The target is the bacterial N-acetyltransferase GCN5.

Target sequence: MILETNRLLLRPWSETDTADLFSQASHHEVGPAAGWPVHQSVEESREIIKTVLSQPETYALVLKETGQVIGSIGLMLGKQGGLDLPDSEAELGYWLGQGFWGQGLVPEACQAILNYGFNQLDLEKIWCRSFAGNTKSLRVQEKLGFVYQYLLEDVHFPLIDEIRSERVSLLTREEWQSRKEKL

Starting binder sequence: MRLLIVLIIEEPEGKKKRKLEVESDEPLTEEDKEFIEDLEELAEEFYETLDISVFKKLKEKHPEKPNVPRVYQDPQGRGKRYVIFVEIKD

In silico complex, binder last:
Amino acid sequence: MILETNRLLLRPWSETDTADLFSQASHHEVGPAAGWPVHQSVEESREIIKTVLSQPETYALVLKETGQVIGSIGLMLGKQGGLDLPDSEAELGYWLGQGFWGQGLVPEACQAILNYGFNQLDLEKIWCRSFAGNTKSLRVQEKLGFVYQYLLEDVHFPLIDEIRSERVSLLTREEWQSRKEKL
Amino acid sequence: MRLLIVLIIEEPEGKKKRKLEVESDEPLTEEDKEFIEDLEELAEEFYETLDISVFKKLKEKHPEKPNVPRVYQDPQGRGKRYVIFVEIKD
């Protein structure tokens, strides 16, 4: 599926994206902020495209002005995520290259994929998790209409060997439609 | 790159599945085969315990292989699918 916003194209990842992925994922802050390790080689990035970013409903964030891939966004449907959800529900996740933070690109991408998830995938609920101390992510979720549900304490993130707490938030189809009507 | 190993462990329908891909620019040595077997055993231990430190045993047993296994989850980093990646360079 291909989705479009003012500044972004959301499309499936391709192995031709390897150089752009490595340029973003080799930055020391990008992966660890999202719970995954810094990429150490171009070959590592290529394999991650083939094996991880190739999963269903996983999209490259392409900056239309330059054609550059600058991040990823996706929906983990049902039991694909860590929350063991029914098939009518999904978990939203994303990351953005450090140089593109603070420009409203994540909320813009989220708006498109949430609309797709509720209206074309016919999802009833979309969940999102963020590290408890990640105030930028929490602000984005609030602006999109996500409502805090509960805290997961002392979650082990084995890929970076850290223990972090996560806030779990929910956006229902009904809440999404209500917010769209007010905009 | 001399040897690339990608091991995927997942339970897409409640049944654990494993997939191993190996790329090499030369035929595998017996030492390479022992390394891959040990990696598969430790990956299973990791999957059951979620303790990434189990891979330290691999470095101890095969000290001449310079890379430590890298572990990834599905795109959101929170799913039940793990990709274990090892690249051995010349």

All structures and binding effects here are predicted from computer models, not measured.

The first mutant combines Y47I and R70E. The binder's Tyr47 has no lasting contact with the target, while its Arg70 lies against the target's Pro37 and Gln40, hydrogen-bonds to the Val38 backbone and forms a salt bridge with Glu44. All told, this variant is predicted to bind more weakly than the incumbent, the best design so far. It cannot be placed reliably on the target. Repulsion between the new glutamate and Glu44 is a plausible cause, though Y47I may contribute.

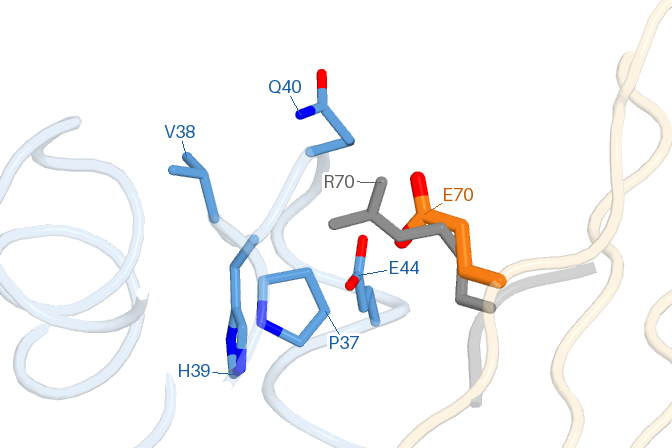
R70E near the target's Pro37, Val38, Gln40 and Glu44, with the old side chain gray, the new one orange and target residues blue. Each close-up shows one of several predicted models, with close polar atoms joined by dashes; the text follows the consensus of the predictions, so the two can differ.

Again from the starting design, R70K is paired with R81A. The binder's Arg81 hydrogen-bonds to the backbone of the target's Thr51 and rests against Gln55. Our model estimates that the pair diminishes binding. The complex is too uncertain for contacts to be read, but lysine keeps the charge at 70, whereas alanine cannot supply the side-chain hydrogen bond at 81.

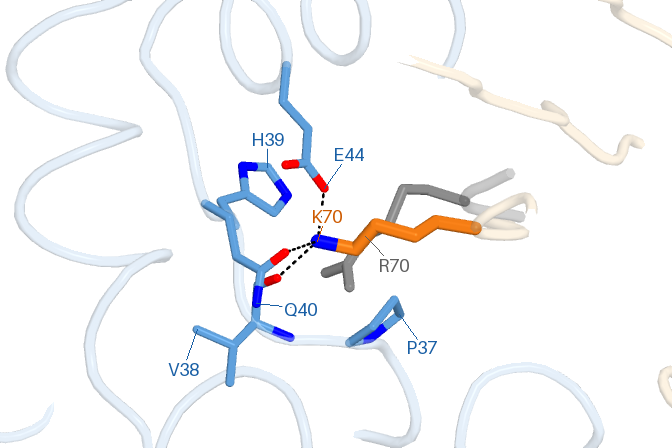
R70K near the target's Pro37, Val38, Gln40 and Glu44.

R78Y and R81H replace two loop arginines. The binder's Arg78 forms a salt bridge with the target's Glu166, although it also lies against the like-charged Arg129. My guess, from the prediction, is that these edits weaken binding. No dependable binding position emerges. Tyrosine cannot form the salt bridge, and histidine may be too short to reach Thr51.

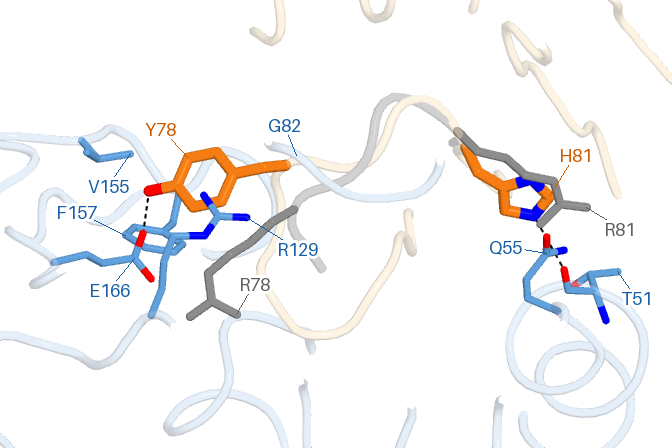
R78Y and R81H among the target's Thr51, Gln55, Arg129 and Glu166.

R70K now comes with E87K. The binder's Glu87 hydrogen-bonds to the target's Ser41 and touches Glu43. It would seem that these edits leave predicted affinity about where it was, and the incumbent stays. Lys70 keeps only a hydrogen bond to the target's Gln40, while Lys87 trades Ser41 for a salt bridge with Glu43. Gains and losses may cancel.

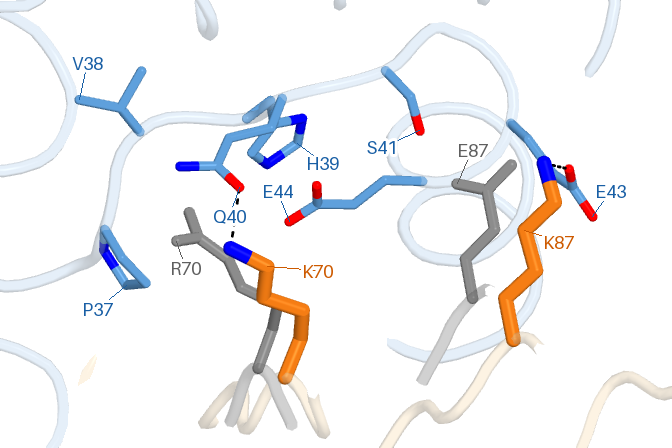
R70K and E87K beside the target's Gln40, Ser41, Glu43 and Glu44.

Q76F alters a binder loop glutamine that touches the target's Met76 and Gly93. Adding it should, by prediction, make binding tighter, and this mutant becomes the incumbent. The phenyl ring keeps both contacts and also reaches the target's Thr58, Ser72, Ile73, Gly74, Tyr94 and Trp95. Glycines leave room for a flat ring to lie against the target's strands, so phenylalanine probably fills a hollow that glutamine left partly empty.

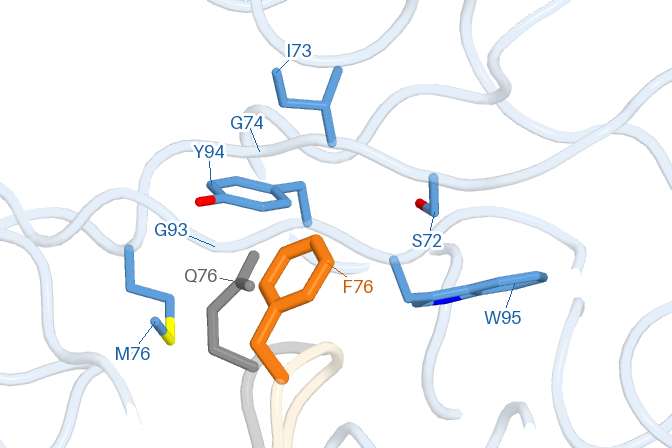
Q76F among the target's Ser72, Ile73, Gly74, Met76, Gly93, Tyr94 and Trp95.

L4I and P75A are tried on this background. The binder's Leu4, in its first strand, touches the target's Glu47, and its loop residue Pro75 meets Val52, Gln55 and Thr58. All told, the variant is predicted to bind more strongly, and both edits are kept. Ile4 now touches the target's Glu43, and Ala75 its Met76. These contacts do not explain the gain. Isoleucine favors strands, and removing proline may let the loop settle, but neither edit is tested alone.

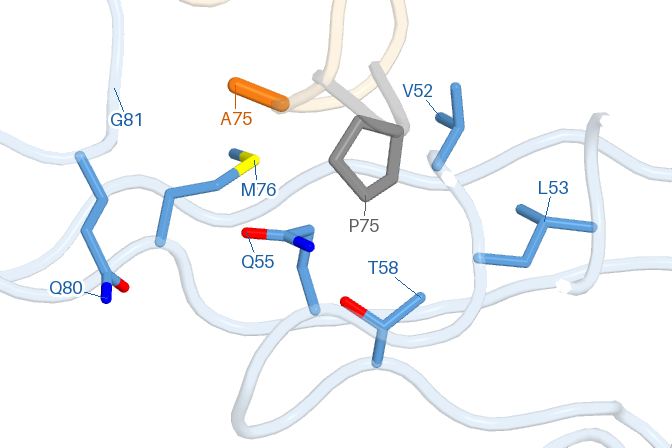
P75A near the target's Val52, Gln55, Thr58 and Met76.

R70L replaces the binder arginine that still engages the target's Val38, Gln40 and Glu44. Our model estimates that it diminishes binding. Leucine merely touches Glu44, with no salt bridge or hydrogen bond. This polar site appears to need a long, positively charged side chain.

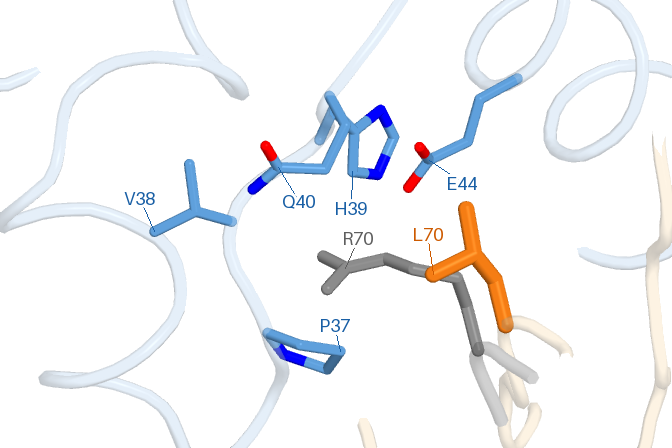
R70L beside the target's Val38, Gln40 and Glu44.

R70K is next joined by F76Q, which removes the binder ring lying between the target's Gly74, Gly93 and their neighbors. My guess, following the model, is that the pair weakens binding. Lys70 preserves the bonds to the target's Val38 and Glu44, but Gln76 reaches only Met76 and Gly93. The lost ring is the likelier cause, since the reverse edit helped on its own.

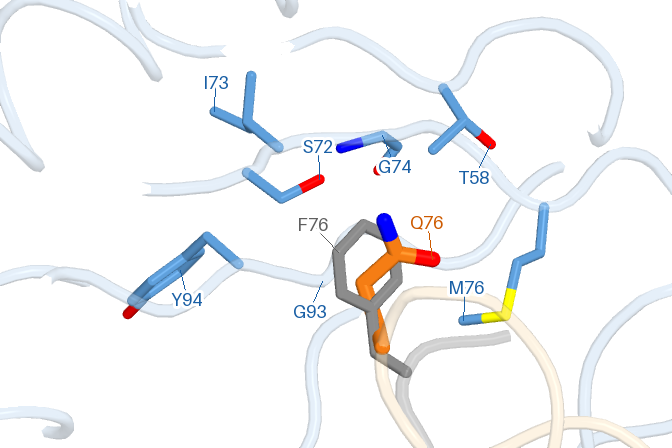
F76Q near the target's Gly74, Met76, Gly93 and Tyr94.

A75G and G79N both lie in the binder's loop, where Ala75 touches the target's Met76 and Gly79 just grazes Gln80. It would seem that they leave predicted affinity lower. Gly75 only brushes the target's Met76 and Arg129, while Asn79 gains a hydrogen bond to the Gln80 backbone. Moving a glycine may loosen the loop at one point and strain it at another.

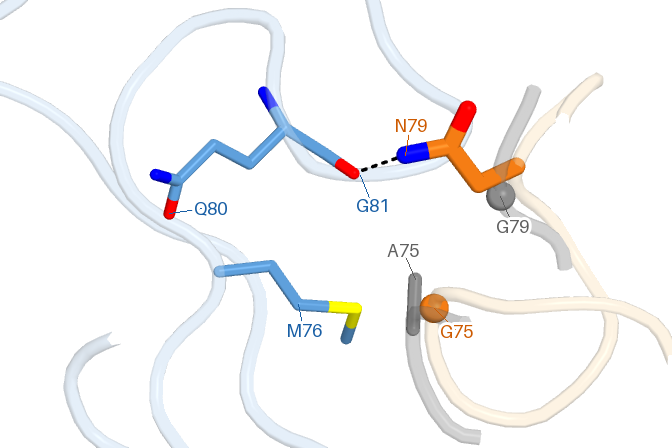
A75G and G79N near the target's Met76, Gln80 and Gly81.

F76I exchanges the ring for a branched side chain, and V83L lengthens a binder strand residue resting on the target's Thr51 and Val52. Adding both is expected to make binding much weaker. Leu83 keeps the same partners. Ile76 picks up the target's Leu75 but loses Ser72, Ile73, Tyr94 and Trp95. Hydrophobicity alone seems insufficient at 76, although crowding by Leu83 cannot be excluded.

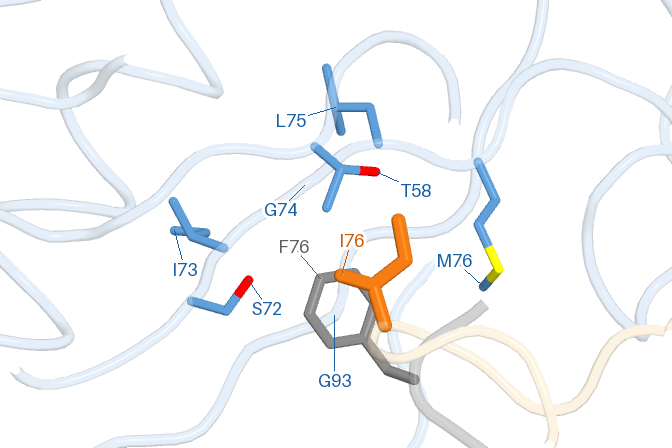
F76I among the target's Ser72, Ile73, Gly74, Leu75, Met76 and Gly93.

F76M is combined with R78I, which replaces the binder arginine paired with the target's Glu166. All told, the variant is predicted to bind far more weakly. The methionine loses the target's Gly74, Tyr94 and Trp95, and Ile78 touches Gly81, Gly82 and Arg129 without any salt bridge. Relieving the repulsion from Arg129 apparently does not offset these combined losses.

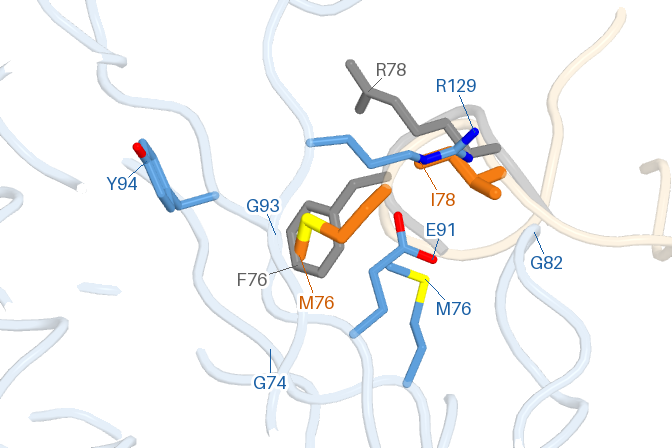
F76M and R78I near the target's Gly74, Gly82, Gly93, Tyr94 and Arg129.

A75V enlarges the binder residue touching the target's Met76, and F76Y adds a hydroxyl to the neighboring ring. Our model estimates that together they diminish binding. Val75 meets the target's Leu53 and Thr58 instead. Tyr76 hydrogen-bonds to the backbones of Gly74 and Gly93 but loses Ser72, Ile73 and Trp95. Either the hydroxyl or the bulkier neighbor may shift the ring from its seat.

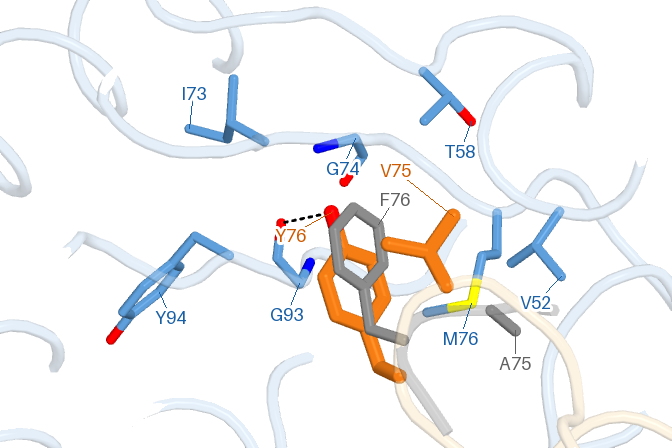
A75V and F76Y near the target's Thr58, Ile73, Gly74, Gly93 and Tyr94.

F76Q returns with F85Y, at a binder strand residue lying across the target's Glu43, Glu44 and Glu47. My guess, based on the computation, is that this pair weakens binding. Tyr85 gains a hydrogen bond to the Glu44 backbone and loses Glu43, while Gln76 again reaches only the target's Met76 and Gly93. The new bond probably cannot repay the missing ring.

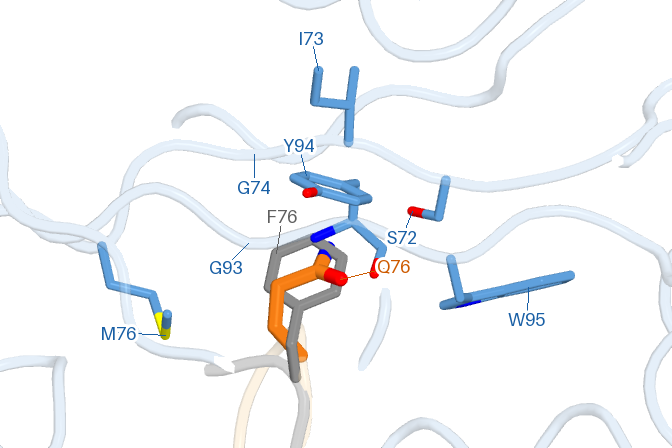
F76Q near the target's Ile73, Met76, Gly93 and Trp95.

R2H changes a binder strand residue with no persistent target contact, and D74N changes a loop residue that only skims the target's Val52, Gln55 and Gln80. It would seem that they leave predicted affinity much higher, and this mutant becomes the incumbent. His2 touches the target's Glu43, while Asn74 meets Met76 and hydrogen-bonds to the Gln80 backbone. The backbone of the binder's Ala75 also gains hydrogen bonds to the target's Trp36 and Trp95. A neutral amide is easier to bury than a carboxylate and may seat the loop better, though R2H could share the credit.

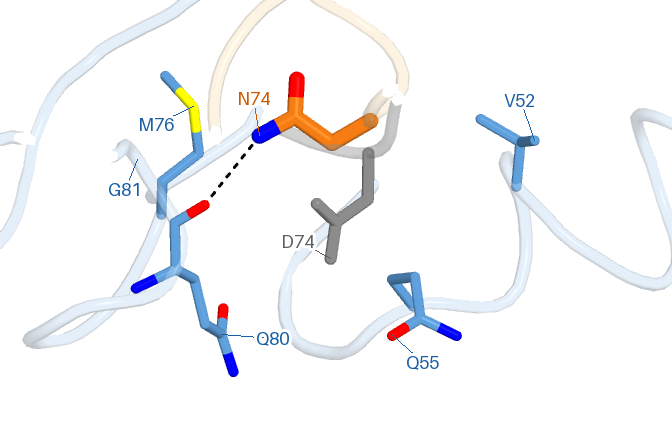
D74N among the target's Val52, Gln55, Met76 and Gln80.

Q73W enlarges a binder loop residue touching the target's Leu159, and R81T shortens the arginine that engages Thr51 and Gln55. Adding them is predicted to make binding much weaker. Trp73 spreads over the target's Phe157, Pro158 and Leu159, but Thr81 makes no lasting contact, and the binder's Ala75 loses its bonds to Trp36 and Trp95. The loop has probably been displaced, whether by the bulky ring or by the loss of its arginine anchor.

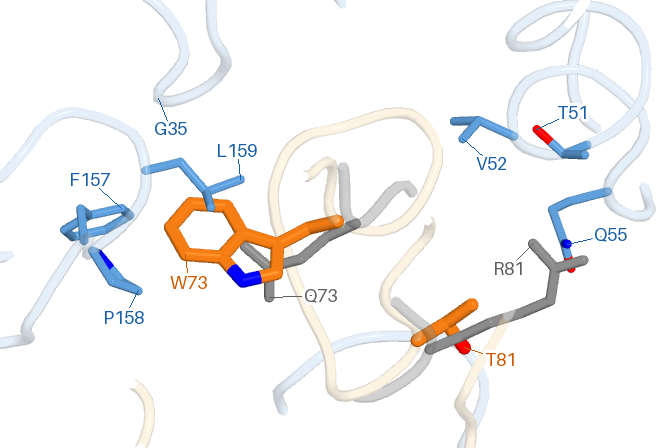
Q73W and R81T near the target's Thr51, Gln55, Phe157, Pro158 and Leu159.

The best design carries R2H, L4I, D74N, P75A and Q76F. Its modelled interface is confident, and it is predicted to bind far more strongly than the starting design.

Final binder sequence: MHLIIVLIIEEPEGKKKRKLEVESDEPLTEEDKEFIEDLEELAEEFYETLDISVFKKLKEKHPEKPNVPRVYQNAFGRGKRYVIFVEIKD

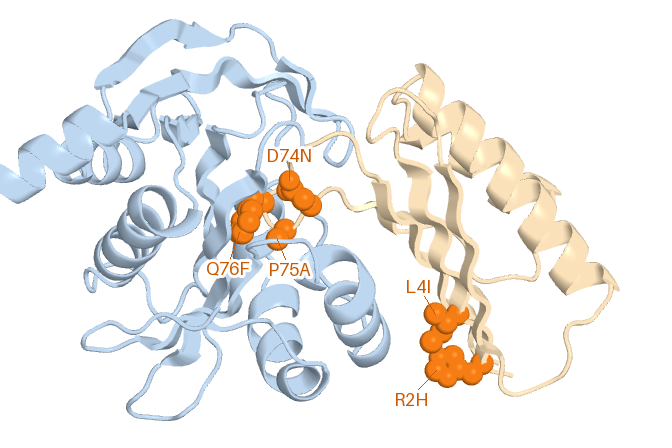
The final complex, with the target pale blue, the binder pale orange and side chains that differ from the start as orange spheres.

The predictions favor a binder whose loop places phenylalanine at 76 against the target's Gly74, Gly93, Tyr94 and Trp95. Glutamine serves less well, and mutants carrying isoleucine, methionine or tyrosine there all fall behind, though each has a second edit. Beside the ring, the favored residues are a neutral asparagine at 74 and a small alanine at 75, whose backbone bonds to the target's tryptophans.

Around this loop, the predictions favor long, positive side chains: arginine at 70 for the target's Glu44 and Val38, with lysine a possible substitute, arginine at 78 for Glu166, and arginine at 81 for the Thr51 backbone. The binder's strands cover the target's helix from Glu43 to Val52 with His2, Ile4, Val83, Phe85 and the untested Tyr72. The changes to avoid are removing the charge at 70, shortening or neutralizing the loop arginines, and giving up the fit at 76 for an extra hydrogen bond.